Our target is tetraacyldisaccharide 4'-kinase from Bacteroidota, an enzyme of lipid A biosynthesis, and the sequence we use may be just one domain of it. The site is a β-strand near its N-terminus, together with the surrounding helices and loops.

Here is the target: MREWPSAAERADIIIVSKCPPDLTQEQKQEFREMLKPKDHQQLYFSYYDYDPSYYIFNQKYKAVLQSDWDVLLISAIARTDYLLDYLNSKVNSVRVLEYEDHHLFDRFDMANLKSRFEDMDSDKKIIITTEKDAMRLELHRKFLIDSKLPVFALPTKVQFHDNDGEQFDEQVKEFIKNFQV

And here is our starting minibinder, 71 residues long: QEEEEFRTDNFFLRYFRDDDGNAFAVLENPDGDFVMFVLFEDYDKGDFHDADDDDEEDFEYFFELILRLLR

The two are predicted to dock like this:
Amino acid sequence: MREWPSAAERADIIIVSKCPPDLTQEQKQEFREMLKPKDHQQLYFSYYDYDPSYYIFNQKYKAVLQSDWDVLLISAIARTDYLLDYLNSKVNSVRVLEYEDHHLFDRFDMANLKSRFEDMDSDKKIIITTEKDAMRLELHRKFLIDSKLPVFALPTKVQFHDNDGEQFDEQVKEFIKNFQV
Amino acid sequence: QEEEEFRTDNFFLRYFRDDDGNAFAVLENPDGDFVMFVLFEDYDKGDFHDADDDDEEDFEYFFELILRLLR
Repeated sequence: MREWPSAAERADIIIVSKCPPDLTQEQKQEFREMLKPKDHQQLYFSYYDYDPSYYIFNQKYKAVLQSDWDVLLISAIARTDYLLDYLNSKVNSVRVLEYEDHHLFDRFDMANLKSRFEDMDSDKKIIITTEKDAMRLELHRKFLIDSKLPVFALPTKVQFHDNDGEQFDEQVKEFIKNFQV
Repeated sequence: QEEEEFRTDNFFLRYFRDDDGNAFAVLENPDGDFVMFVLFEDYDKGDFHDADDDDEEDFEYFFELILRLLR
């Protein structure tokens, strides 16, 4: 059983982030039993949601994922399972080129990306990455453009379970309003 | 300790980690009143300290959650 961090007792607002988007009431109750928030503390559960993807070298080009698309995901972040769950829910298929967290992409990685993408037997295919990994891919701008690889970044945003976003906003706004004169 | 902050005329928002690595944010007014937030991550349900390098992205997303309310 995990230990309740004593530092959390100082907080007014407790946020459990990176929850699954289908977090159940039973799972929330388990967290409440572990965290045991005091009466003055508010407990929120958040998860990642996603905005339309954009071409990493020109943000004007957006792509809204379609159910008949085939995606090649290139990723070097710590956790990809919630991203994979999202992508699999939106498109026909997802194949993954997964690297260790903070991996520095080299020329062989770029050649492998090109090879894997071109080998996909699909008329409707796209390369998806994270915004964090898009920054790492900038070093390979010339190769990616010359190879005509459609590399799009999928922006991440935070959402609250139970439509608690409005309650969170009101709680913070009440604090702010007391001091805006 | 690494800290990040954002300041306006009416409030001060800071992010910091304590000695145990817990991620906190403090929203403070000019009078010194504050609201304190703590962020936990659940990669494996209840592993509240397993997010070292990814906390920077959580910090940025979390700050935007608050900053959009201050505009």

Every structure and binding effect we discuss is predicted by computer, not measured in a laboratory. Each design makes replacements in the parent sequence, meaning the best binder so far, and is compared with it.

## Design 1: D33N/F40L/D58N

Binder D33 grazes target F175 and F179. Binder F40 lies against target P5, A8, I14 and L35 and pairs its backbone with I15 and S17, while binder D58 hydrogen-bonds to target S17 and Y48.

Introducing D33N/F40L/D58N leaves predicted affinity about unchanged. The pose shifts, L40 touches only target I15, N58 keeps the hydrogen bonds, and N33 has no steady partner. New contacts nearby may offset the losses. We keep the starting sequence.

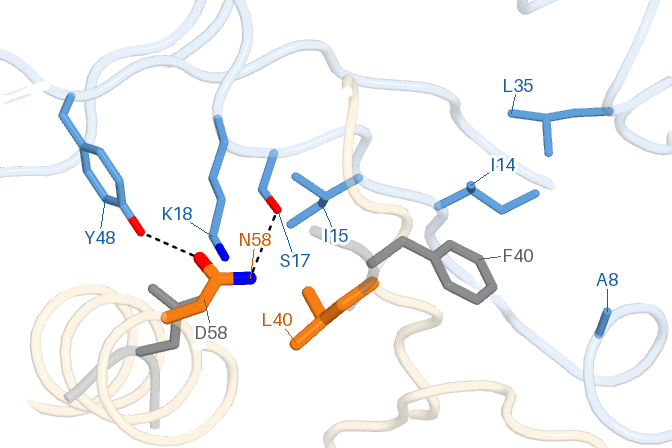
F40L and D58N near target I15, S17 and Y48, with old side chains in gray, new ones in orange and target residues in blue. Dashes in these pictures mark polar contacts in a single prediction; the discussion ignores those that don't recur across predictions.

## Design 2: E41V/H49R

Binder E41 forms a salt bridge with target K18, and binder H49 has no steady contact.

E41V/H49R yields a tighter binder in the prediction. V41 touches target V16 and takes over the backbone pairing with I15 and S17 from binder F40, so the strand has slipped by one residue. R49 only brushes target P5. Valine favors strands and may suit this greasy position, though the two replacements are not separated. This becomes the parent sequence.

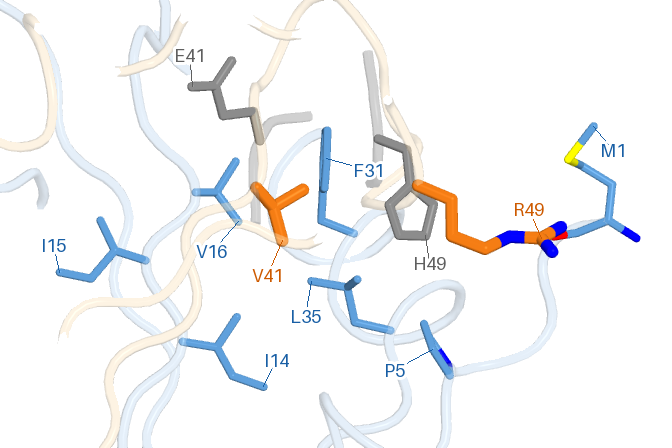
E41V and H49R near target P5, I15 and V16, with the old binder laid onto the new pose.

## Design 3: L65R

On the binder's second helix, L65 rests against target F160 and F168.

Adding L65R should make binding tighter. Arginine keeps both aromatic neighbors, hydrogen-bonds to the backbone of target G165 and forms a salt bridge with D169. Its long stem probably does leucine's job while its charged tip reaches the polar rim. We carry L65R forward.

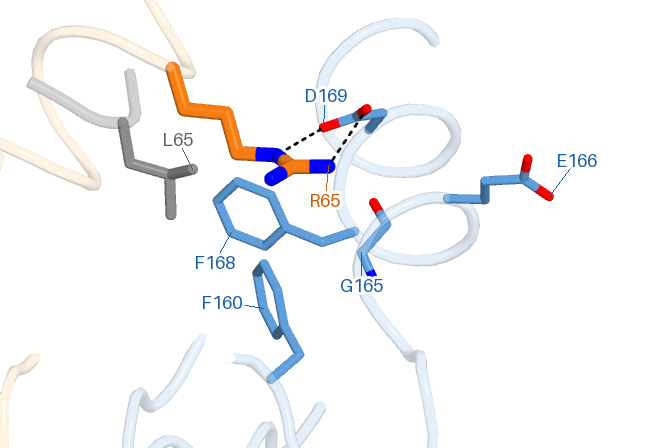
L65R beside target F160, G165, F168 and D169.

## Design 4: M36L

Binder M36, on the pairing strand, nestles among target I13, V172 and F175.

With M36L, predicted affinity holds. Leucine meets the same residues, suggesting that either medium-sized hydrophobic side chain will serve. The parent sequence keeps methionine.

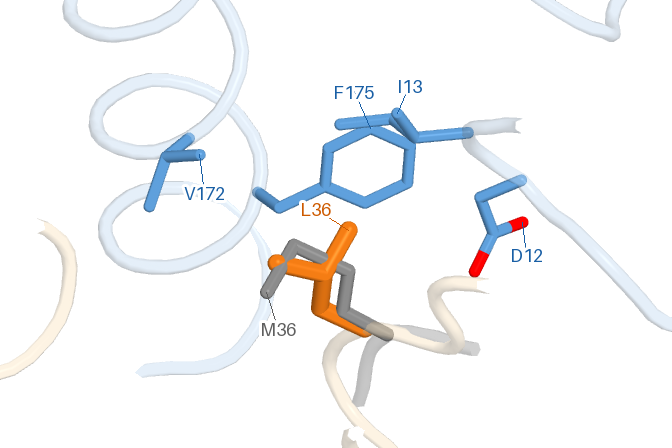
M36L among target I13, V172 and F175.

## Design 5: E57D

Binder E57, in the second helix, leans on target K132.

The E57D variant comes out level in predicted affinity. Aspartate makes a salt bridge with K132, while the bridge from binder D42 to target R79 disappears, so the two may cancel. We stay with E57.

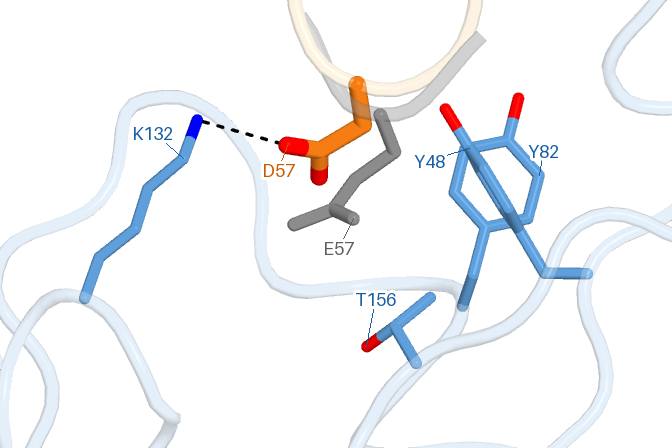
E57D near target Y48 and K132.

## Design 6: E57N

Now the same binder glutamate, next to target K132, becomes a neutral amide.

Introducing E57N leaves modelled affinity much as it was. Asparagine hardly reaches K132. Together with the aspartate result, this suggests that charge here matters little, and the parent sequence stands.

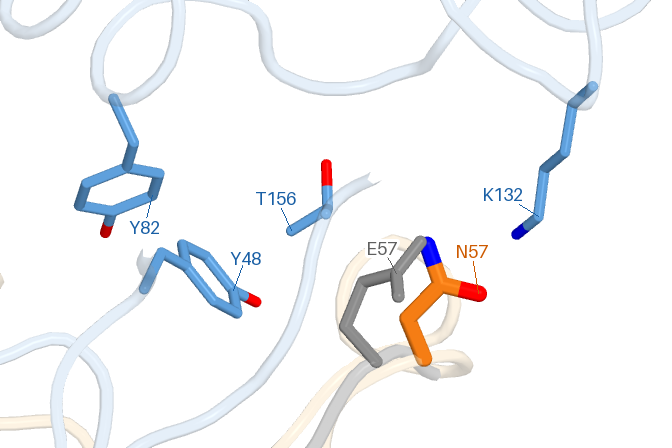
E57N near target Y48 and K132.

## Design 7: D54G

Binder D54 sits in an acidic loop, against target R79.

D54G yields a binder predicted to match the parent sequence. Glycine just skims target A78, and binder D52 takes up the contact with R79. The loop seems able to substitute one acid for another. We do not adopt the replacement.

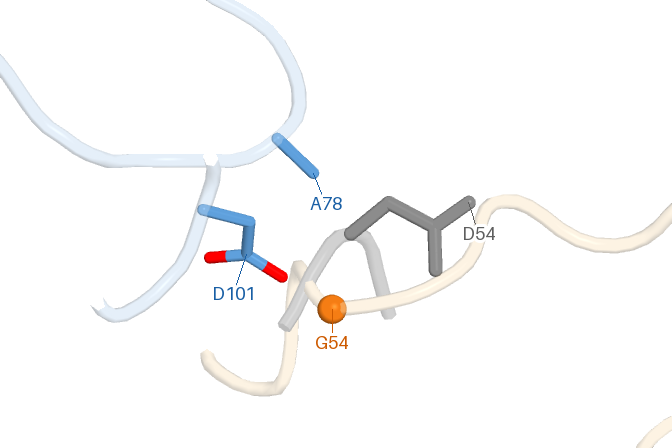
D54G near target A78 and D101, with the old binder laid onto the new pose.

## Design 8: Y43E/R49T

Binder Y43 pairs its backbone with target S17 and lies against V16, C19, P20, L23 and F31. Binder R49 sits near the like charge of target R2.

Adding Y43E/R49T should make binding weaker. E43 keeps the backbone pairing but loses target P20 and L23, and T49 has no steady partner. A charge in this hydrophobic patch is a plausible cost, although we cannot separate it from R49T. We set both aside.

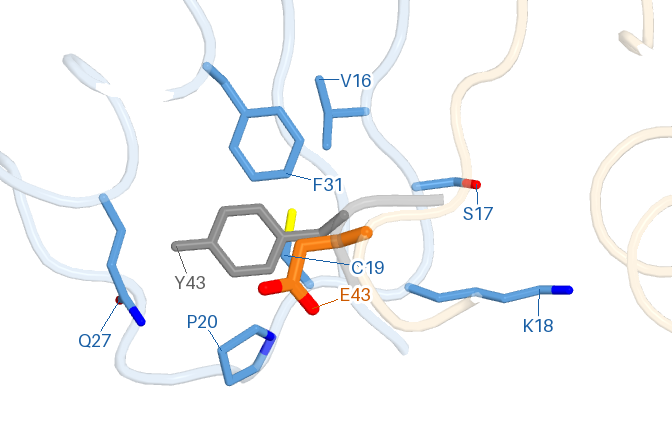
Y43E beside target V16, C19, P20 and F31.

## Design 9: D20E/D52G

Both positions are in binder loops. D20 makes no lasting contact, and D52 lies near another acid, target D101.

With D20E/D52G, computed affinity holds. E20 reaches target R2 and G52 removes a like-charge pairing, but binder D47 loses its salt bridge to R2. This looks like an even exchange, and the parent sequence is unchanged.

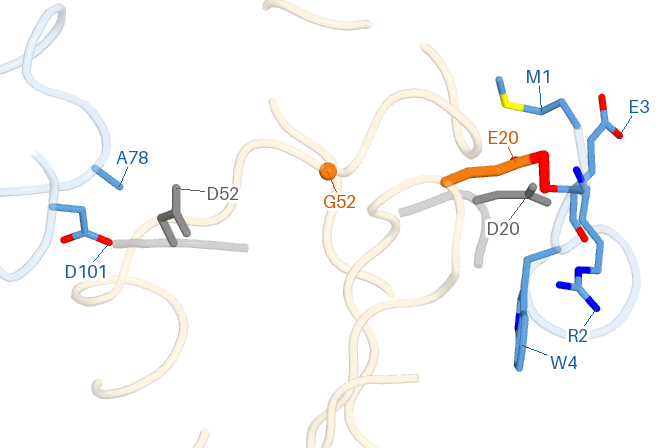
D20E and D52G near target R2 and D101.

## Design 10: L69F

Near the end of the binder's second helix, L69 touches target D169, V172 and K173.

For L69F, the prediction is about equal affinity. The ring meets the same residues, so the extra bulk apparently fits without finding anything new. We keep leucine.

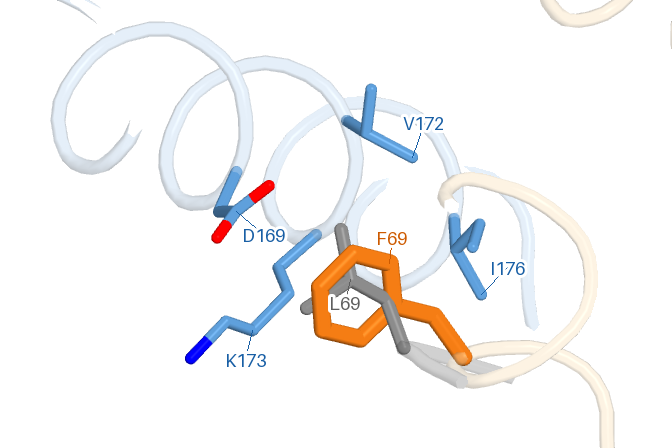
L69F against target D169, V172 and K173.

## Design 11: N10G/L39A/F62L

Binder N10 has no steady partner. Binder L39 touches target A8 and pairs its backbone with I13 and I15, and binder F62 contacts target I15, V158, F160 and F168.

Introducing N10G/L39A/F62L leaves predicted affinity essentially unchanged. G10 stays out of contact, A39 keeps only the backbone pairing, and L62 keeps only target F168. The contacts do not readily explain why so much trimming is tolerated. None of it carries forward.

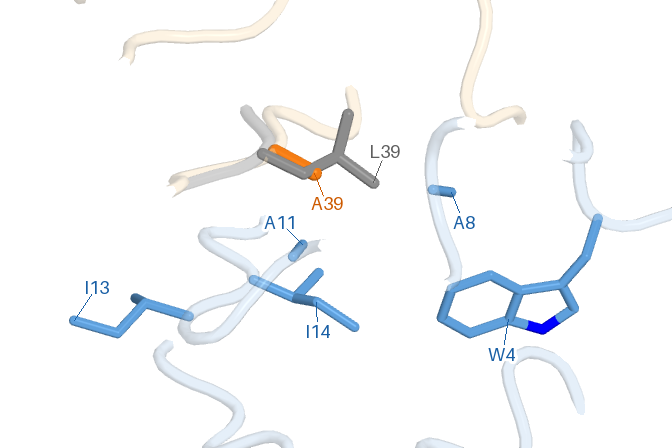
L39A near target A8, I13 and I14.

## Design 12: F37Y/L39K/Y43N

All three lie on the binder's pairing strand. F37 touches target R10 and A11, L39 touches target A8, and Y43 covers the patch around target P20 and F31.

F37Y/L39K/Y43N yields a binder with about the same modelled affinity. Y37 adds a hydrogen bond to target R10, K39 loses A8, and N43 still touches C19 and F31. All three keep their backbone pairing, which may matter most. So the ring at 43 is not indispensable in this combination, but the parent sequence stays.

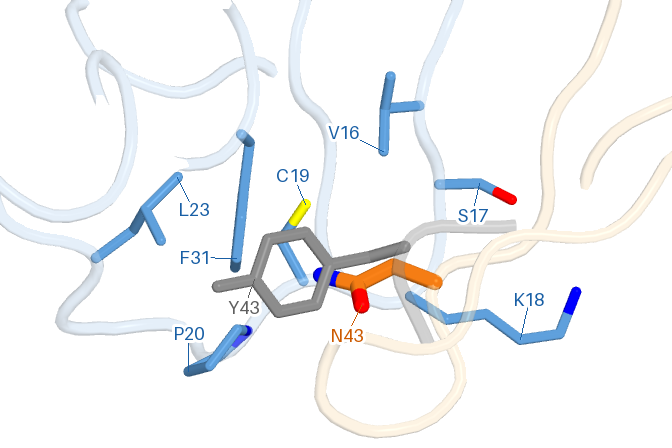
Y43N beside target S17, C19 and F31.

## Design 13: Y43P/R65F

Binder Y43 pairs with target S17 beside that same patch. Binder R65 lies on target F160 and F168 and bonds to G165 and D169.

Adding Y43P/R65F should make binding much weaker. Proline still touches the patch, but it has no backbone NH, and the pairing with S17 is gone. F65 keeps the aromatic contacts and loses the polar ones. Both losses probably count, in shares we cannot tell, and we drop the pair.

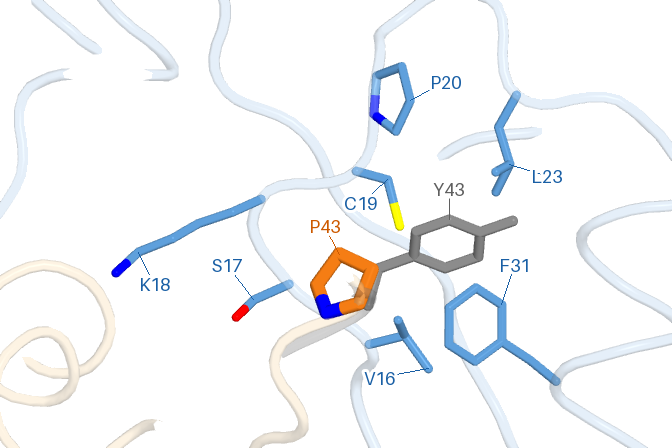
Y43P beside target V16, S17, C19 and F31.

## Design 14: D53E

In the binder's acidic loop, D53 sits close to the like charge of target D101.

With D53E, predicted affinity stays level. Glutamate has no steady target contact, so the repulsion it escapes was probably mild. We retain D53.

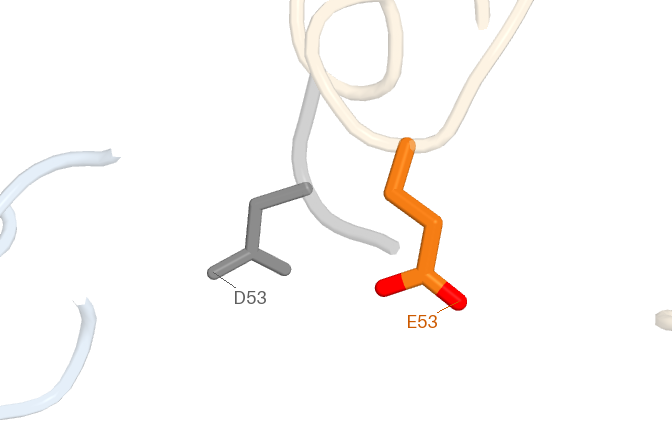
D53E, with the old binder laid onto the new pose and no target residue close enough to draw.

## Design 15: M36L/F48I/R49F

Binder M36 touches target I13, V172 and F175. On the binder's fourth strand, F48 has no steady contact and R49 is near target R2.

This variant is predicted to bind about as well as the parent sequence. L36 keeps its neighbors and adds target D12, I48 reaches W4 and L35, and F49 finds no partner. The added contact may be too modest to register, and we keep none of these.

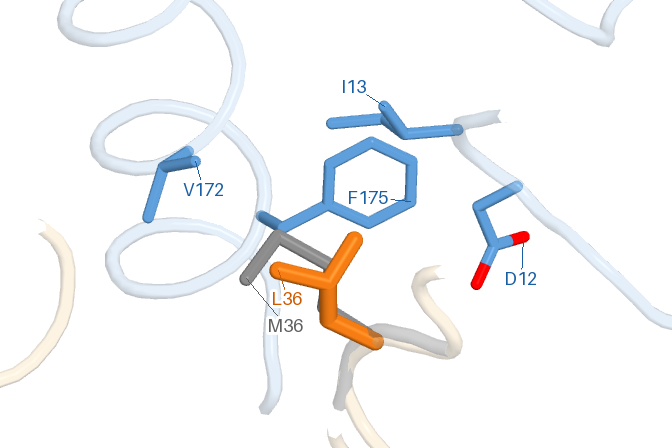
M36L among target D12, I13, V172 and F175.

## Design 16: V41F/K45R

Binder V41 touches target W4, I14 and F31 while pairing with I15 and S17. Binder K45, in a loop, is near the like charge of target R79.

Introducing V41F/K45R leaves expected affinity about the same. F41 preserves the pairing and touches target V16, F31 and L35, while R45 has no steady contact. Position 41 seems to accept small or large hydrophobic side chains. The parent sequence stands.

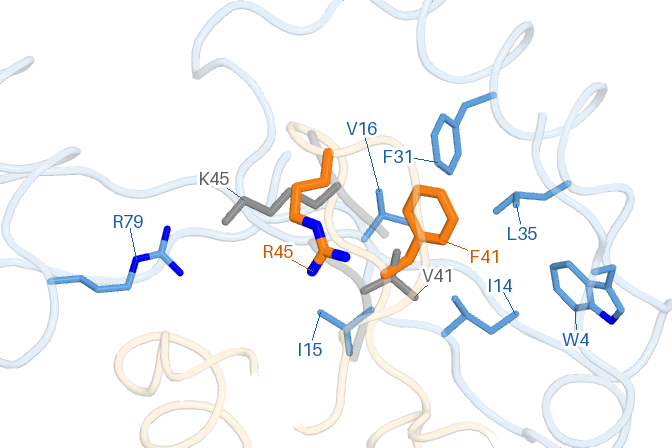
V41F and K45R near target V16, F31, L35 and R79.

## Design 17: N29H/K45G/F48L

Binder N29 grazes target F179, binder K45 sits near target R79, and binder F48 has no steady partner.

N29H/K45G/F48L yields a tighter binder in the prediction. H29 settles against target F179, G45 removes a like-charge pairing, and L48 fits among W4, V16, F31, M34 and L35. Leucine covers more of this pocket than isoleucine did, perhaps helped by a more flexible loop at G45, but no replacement can take sole credit. We carry all three forward.

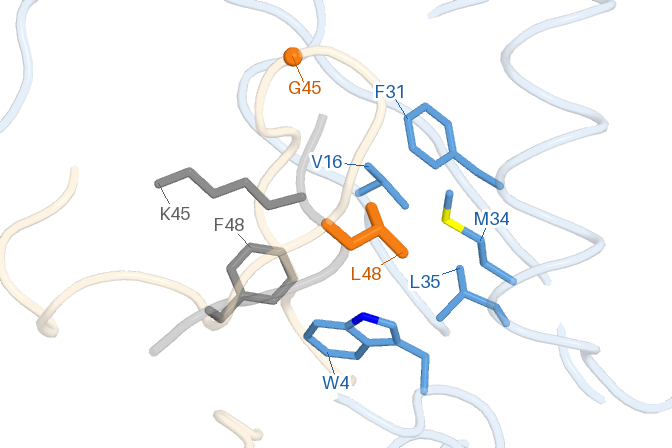
F48L and K45G near target W4, V16, F31, M34 and L35, with the old binder laid onto the new pose.

## What this target wants

Our best design combines E41V/H49R, L65R and N29H/K45G/F48L. It is predicted to bind far better than the starting sequence, with a confidently modelled interface.

Here is its sequence: QEEEEFRTDNFFLRYFRDDDGNAFAVLEHPDGDFVMFVLFVDYDGGDLRDADDDDEEDFEYFFERILRLLR

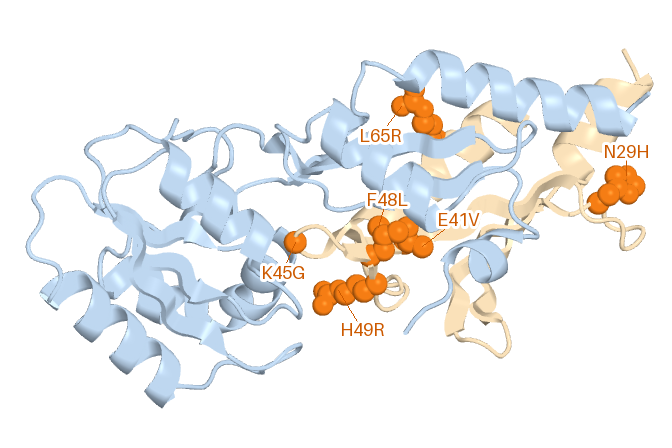
The whole final complex, with the target in pale blue, the binder in pale orange and side chains that differ from the start as orange spheres.

The predictions favor a binder that extends the target's β-sheet, with binder positions 37, 39, 41 and 43 pairing along target D12 to S17. That backbone seems to matter more than the particular side chains at 37 and 39.

Around the strand, they favor hydrophobic cover. In the best design, the binder has valine at 41 against target W4, leucine at 48 in the pocket by F31 and L35, tyrosine at 43 over P20 and L23, and histidine at 29 against F179. Methionine or leucine suits binder position 36, and leucine or phenylalanine suits 69.

The clearest single lesson is arginine at binder position 65, which lies across target F160 and F168 and reaches G165 and D169.

The predictions argue against giving up that polar reach, and against proline or glutamate at binder position 43, though those two were only tried with other replacements. Adjusting the acids at binder positions 52 to 54 and 57 brings little predicted benefit.